Designing a minibinder against a rhodanese-related sulfurtransferase

The target is a rhodanese-related sulfurtransferase from Actinomycetes.

Target sequence: MTEATITRLLAEARRGLDRLTPADAYVAQQGGALLVDVRREDQRERFGAPPGALPIDLTILEWRLDPTSPWRLPLAVAGLRPVVFCQEGFSSSLAAARLQALGLTGATDIDGGFGAWAAAGLPVADTLPERVF

Starting binder sequence: MSRKEQFLREKREIEEFGAHLKDAVRDNAARWYERYMKAGDKEKAEKVRRNEKRQIREIEEEEKEVLENLVKKYEQ

All structures here are modeled, and the effects on binding are estimates that no experiment has tested.

What does V66I, on the binder's second helix, do to the starting design? The predicted effect is positive. Valine rests against the target's loop residue P70, while isoleucine, one carbon larger, reaches both P70 and W71. Binder I59 also comes to lie against that tryptophan, so fuller nonpolar packing probably explains the gain. This design becomes the template, the best so far, on which further swaps are made.

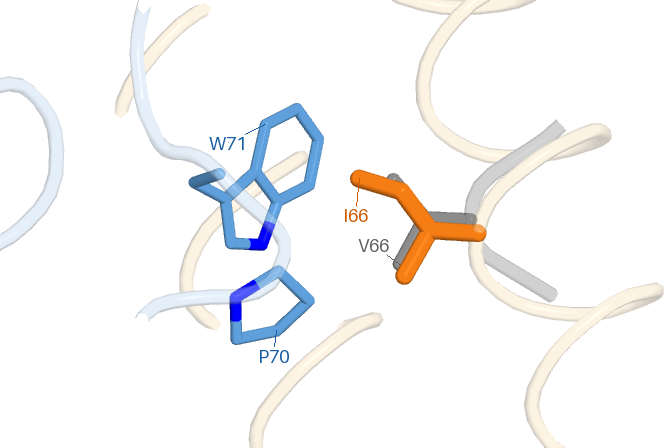
V66I beside target P70 and W71, with the old side chain in gray, the new one in orange and target residues in blue. The close-ups each come from a single predicted structure, whose polar contacts are dashed; the text follows the consensus of the predictions, so the two can differ.

What if the same position grows again, with I66W? Predicted affinity is much lower, and I66 stays. Tryptophan still touches target W71 and forms a hydrogen bond to the backbone of P70, but the binder shifts. Despite new contacts near the target's C-terminus, binder F17 leaves target W63, and binder L21 leaves target I60 and W71. The large ring seems to fit only by unsettling the rest.

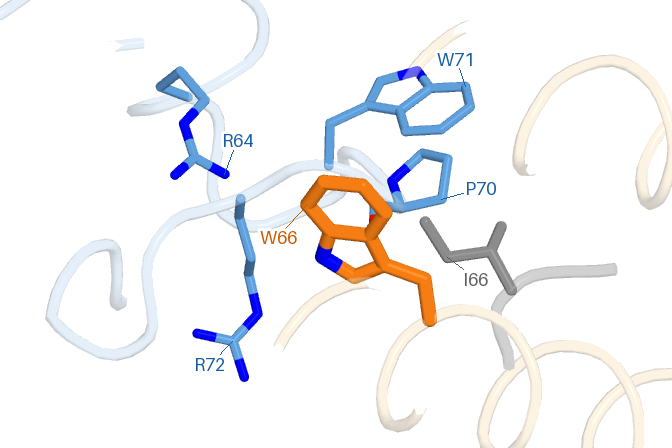
I66W with target R64, P70, W71 and R72.

How does E62F, one turn back along that helix, fare? It is predicted to bind far more weakly and is dropped. The glutamate forms a salt bridge with target R64 and leans on W71. Phenylalanine meets target W71 and P74 but cannot pair with a charge, and binder I14 and I59 both lose their hold on W71. Either loss could contribute.

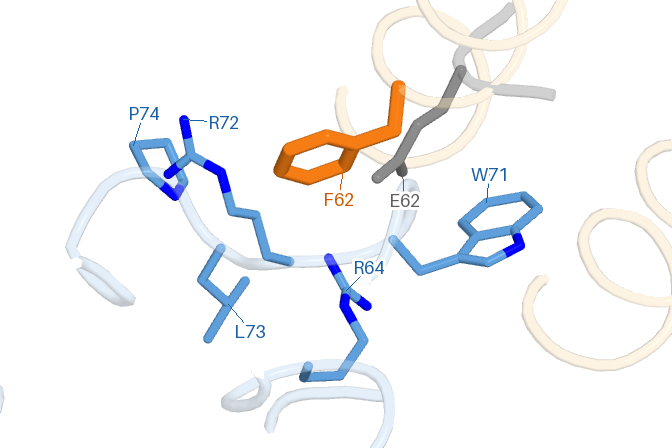
E62F with target R64, W71, R72, L73 and P74.

What happens when G18D/L21V/A24K/E62D changes both helices at once? The predicted effect is strongly negative, so the template stands. In the template, binder G18 grazes target W71, L21 covers target I60 and W71, A24 touches target F133, and E62 pairs with target R64. The variant cannot be placed reliably, leaving no new contacts to read. Added charges and shortened side chains near nonpolar surface are plausible causes, but no swap can be singled out.

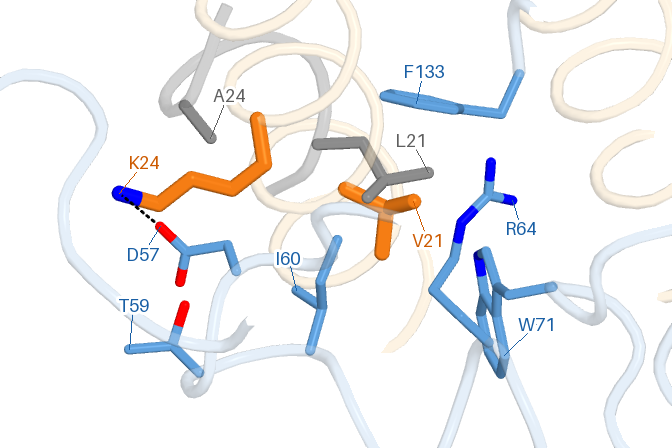
L21V and A24K with target D57, T59, I60, R64, W71 and F133.

And E63F, on the second helix? Predicted affinity falls steeply, and the swap is discarded. The binder's glutamate lies against target W71, where an aromatic partner might seem natural, yet with phenylalanine the modeled complex has no dependable arrangement. The contacts do not say why.

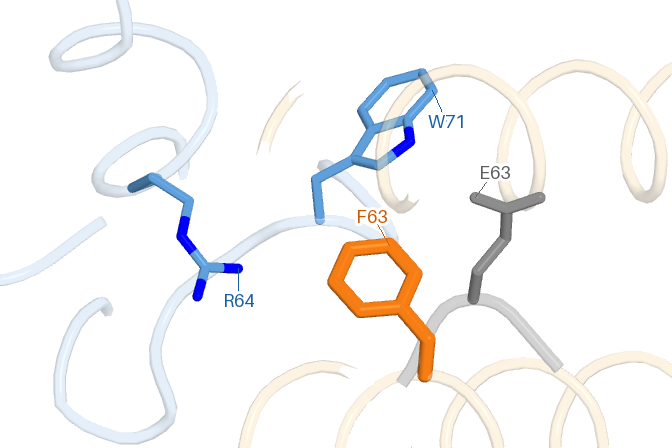
E63F with target R64 and W71.

What does a ring with a hydroxyl do, in E62Y? This design is predicted to bind much more weakly, so E62 remains. Tyrosine keeps contact with target W71 and hydrogen-bonds to the backbone of R72, but the salt bridge to R64 is gone. Both aromatic swaps here share that loss, which suggests that the charge pair is worth more than what either ring adds.

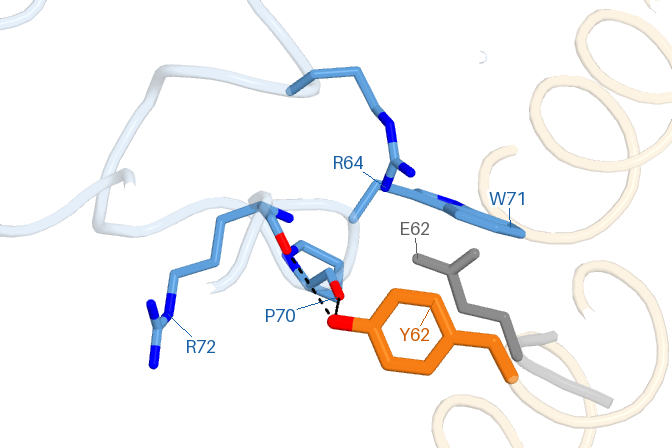
E62Y with target R64, P70, W71 and R72.

Turning to the first helix, what comes of A24L? Predicted affinity is higher, and L24 joins the template. Alanine touches only target F133, whereas leucine keeps that contact and extends to target D57. The longer nonpolar side chain probably fills space that a methyl group leaves open, although binder I59 slips away from target W71.

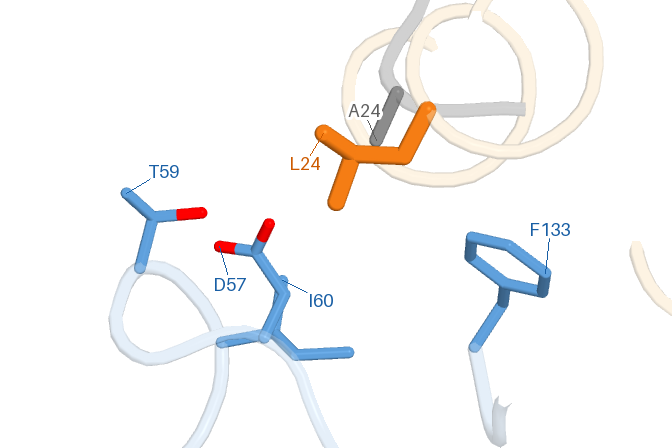
A24L with target D57, T59, I60 and F133.

Does one added hydroxyl, F17Y, matter on that helix? The predicted effect is negative, and F17 is kept. Phenylalanine nestles among target I60, W63 and W71, while tyrosine holds only the two tryptophans. Binder H20 also loses its hydrogen bond to target T59, and binder L24 and E62 lose contact with target D57 and W71, respectively. This hydrophobic patch apparently accommodates a polar tip poorly.

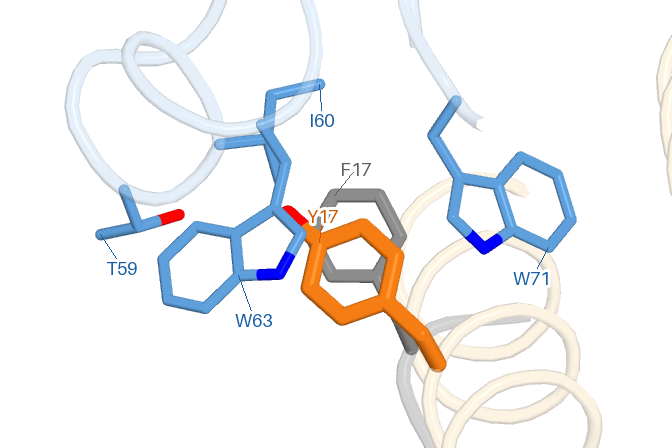
F17Y with target T59, I60, W63 and W71.

What about H20F/K22L/N28H/W32R, all along the first helix? The design is predicted to bind more tightly, and all four swaps enter the template. Binder F20 trades histidine's hydrogen bond to target T59 for packing against T59 and I60. Position 22 makes no lasting contact before or after. Binder H28 reaches target E41 and R131 as well as F133, which asparagine already touched.

Where binder W32 hydrogen-bonded to target E41 and rested on E45, R32 forms salt bridges with target E45 and E130, a sensible match for an acidic patch. Nearby, binder N51 takes over from R54 and Q55 as a partner of target E130, Q55 bonds to the backbone of target R131, and binder L24 lets go of target D57. The credit belongs to the set as a whole.

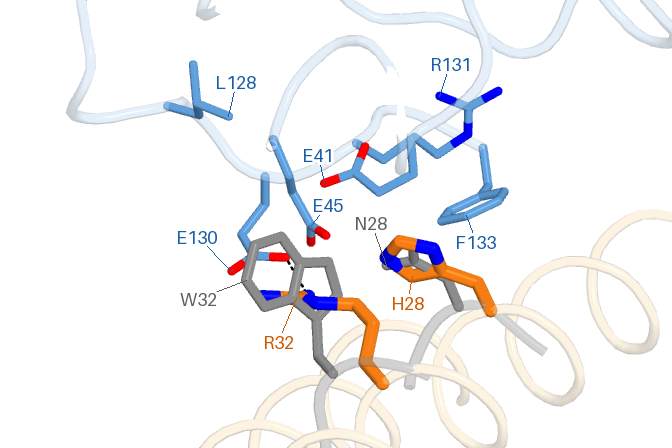
N28H and W32R with target E41, E45, L128, E130, R131 and F133.

How does this template respond to H28D/Q55N/E62Q/E63L? Predicted affinity is lower, so none is adopted. Binder D28 gains a salt bridge to target R131 and keeps F133 but loses E41. The shorter binder N55 gives up the backbone bond to target R131 and hardly reaches F133. Binder Q62 holds target R64 by a hydrogen bond in place of a salt bridge, and binder L63 still touches target W71. New links from binder R32 to target E41 and binder Y36 to target E45 seem not to compensate, though the individual costs cannot be separated.

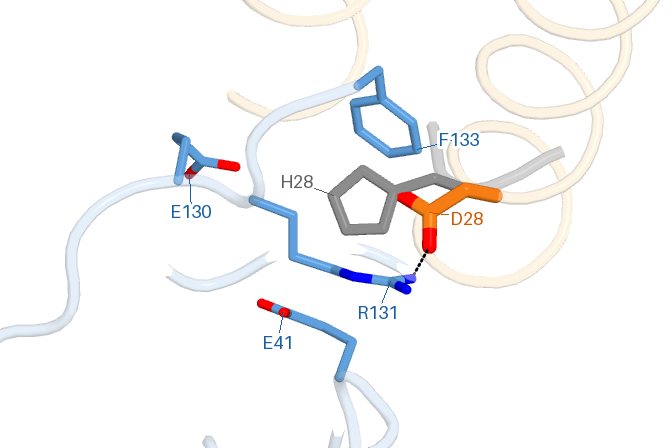
H28D with target E41, E130, R131 and F133.

What follows from removing a side chain, with F17G? The binder is predicted to bind more weakly, and the template is unchanged. Glycine only brushes target W71, where the ring engaged I60, W63 and W71. Together with F17Y, this suggests that the site prefers a plain nonpolar ring, although glycine may also loosen the helix.

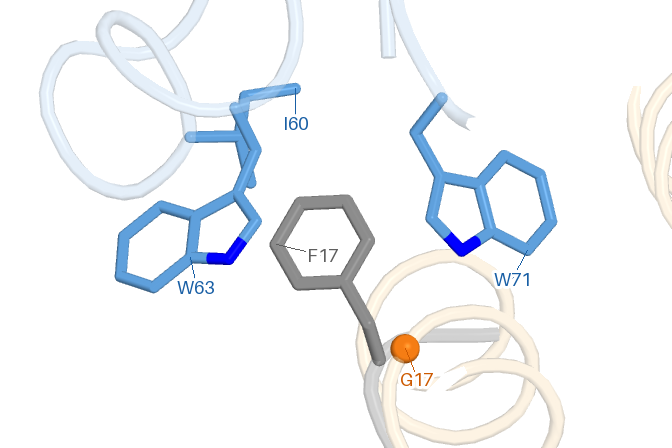
F17G with target I60, W63 and W71.

Does N51Y, on the second helix, make a difference? Predicted affinity is about the same, and N51 stays. Asparagine both touches and hydrogen-bonds to target E130, while tyrosine only lies against it. That hydrogen bond appears dispensable, perhaps because water can serve in its place.

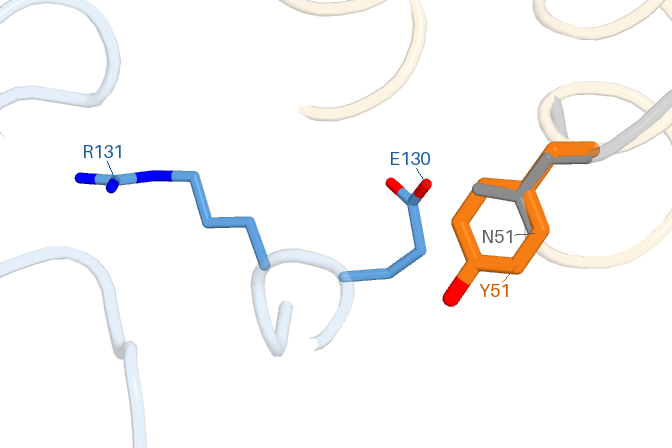
N51Y with target E130 and R131.

One turn farther on, what does Q55F bring? The predicted effect is neutral, so Q55 is retained. Phenylalanine gives up the backbone bond to target R131, keeps F133 and adds E130. Binder L24 gains target D57 and I60, while binder N51 packs less against target E130. Gains and losses may simply cancel.

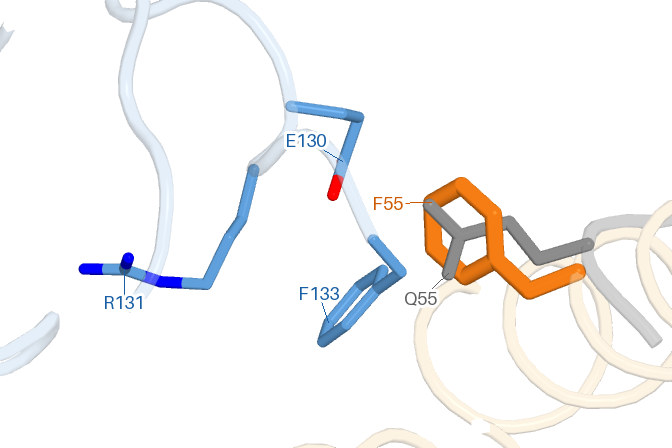
Q55F with target E130, R131 and F133.

What if a first-helix side chain shrinks, with F20V? Predicted binding is essentially unchanged, and the template keeps F20. The ring covers target T59 and I60, whereas valine scarcely reaches I60. That packing therefore seems to add little, a reminder that a visible contact need not be an important one.

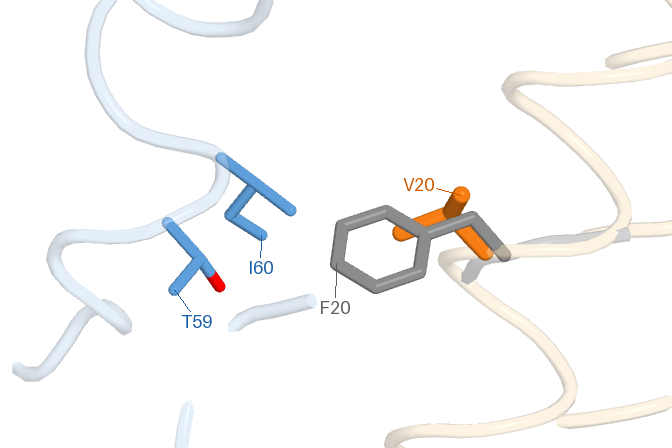
F20V with target T59 and I60.

Back on the second helix, how does I66F compare? Its predicted effect is strongly negative, and isoleucine remains. Phenylalanine touches the same target residues, P70 and W71. Binder I14 and I59 even gain contacts on that loop, while binder F20 loses target T59. These changes hardly explain so large a drop, but with I66W they suggest that aromatic rings are too bulky here.

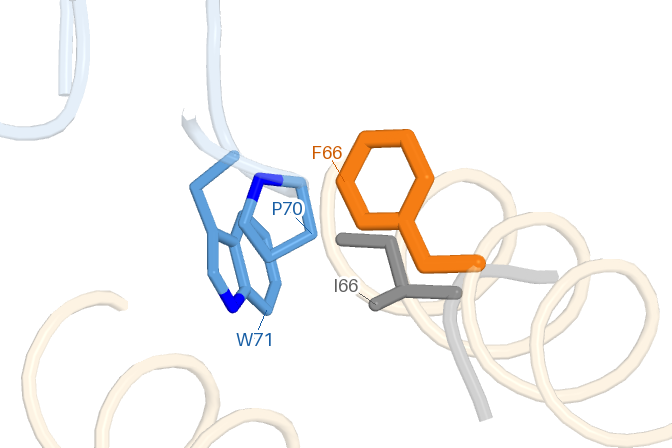
I66F with target P70 and W71.

What is the result of L21Y/L24Q/H28Q/I59H? Predicted affinity is far lower, and the swaps are set aside. Binder Y21 keeps target I60 and bonds to the backbone of V132 but leaves W71. Binder Q24 loses target F133, and Q28 exchanges target E41, R131 and F133 for a hydrogen bond to D57. Binder H59 sits closer to target W71 than isoleucine did, while binder R32 turns from target E130 to E41 and binder N51 also loses E130. Uncovering target F133 is a likely cost, though this trial isolates no single swap.

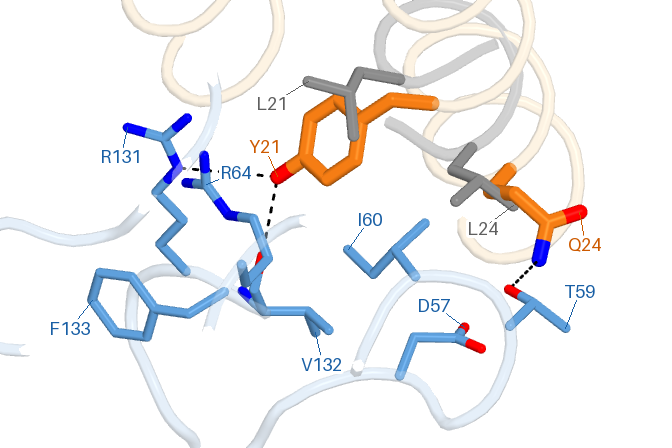
L21Y and L24Q with target D57, T59, I60, R64, R131, V132 and F133.

The best design overall carries V66I, A24L and H20F/K22L/N28H/W32R. It is predicted to bind far more tightly than the start, with a confidently modeled interface.

Final binder sequence: MSRKEQFLREKREIEEFGAFLLDLVRDHAARRYERYMKAGDKEKAEKVRRNEKRQIREIEEEEKEILENLVKKYEQ

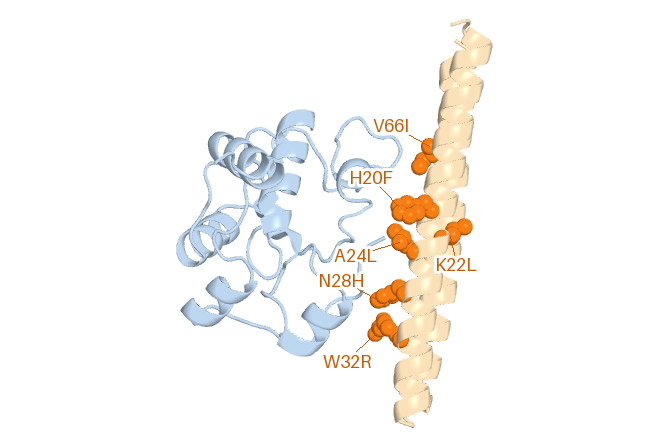
The whole final complex, with the target in pale blue, the binder in pale orange and side chains that differ from the start as orange spheres.

So what does this target want from a binder? The predictions favor nonpolar cover around two of its aromatic residues. Target W71 is surrounded by binder I14, F17, L21 and I66, along with E62 and E63, and target F133 by binder L24, V25, H28 and Q55. Among the side chains tried in the binder, phenylalanine is preferred at 17, leucine at 24 and isoleucine at 66.

The predictions also favor matched charges: binder E62 facing target R64, and binder R32 and R35 facing the target's acidic patch around E45, although neither arginine is tested alone. Binder positions 20, 51 and 55 each tolerate a quite different side chain. The swaps to avoid are aromatic rings at 62, 63 and 66, tyrosine or glycine at 17 and, on the less certain evidence of combined swaps, polar or charged groups at 21 and 24.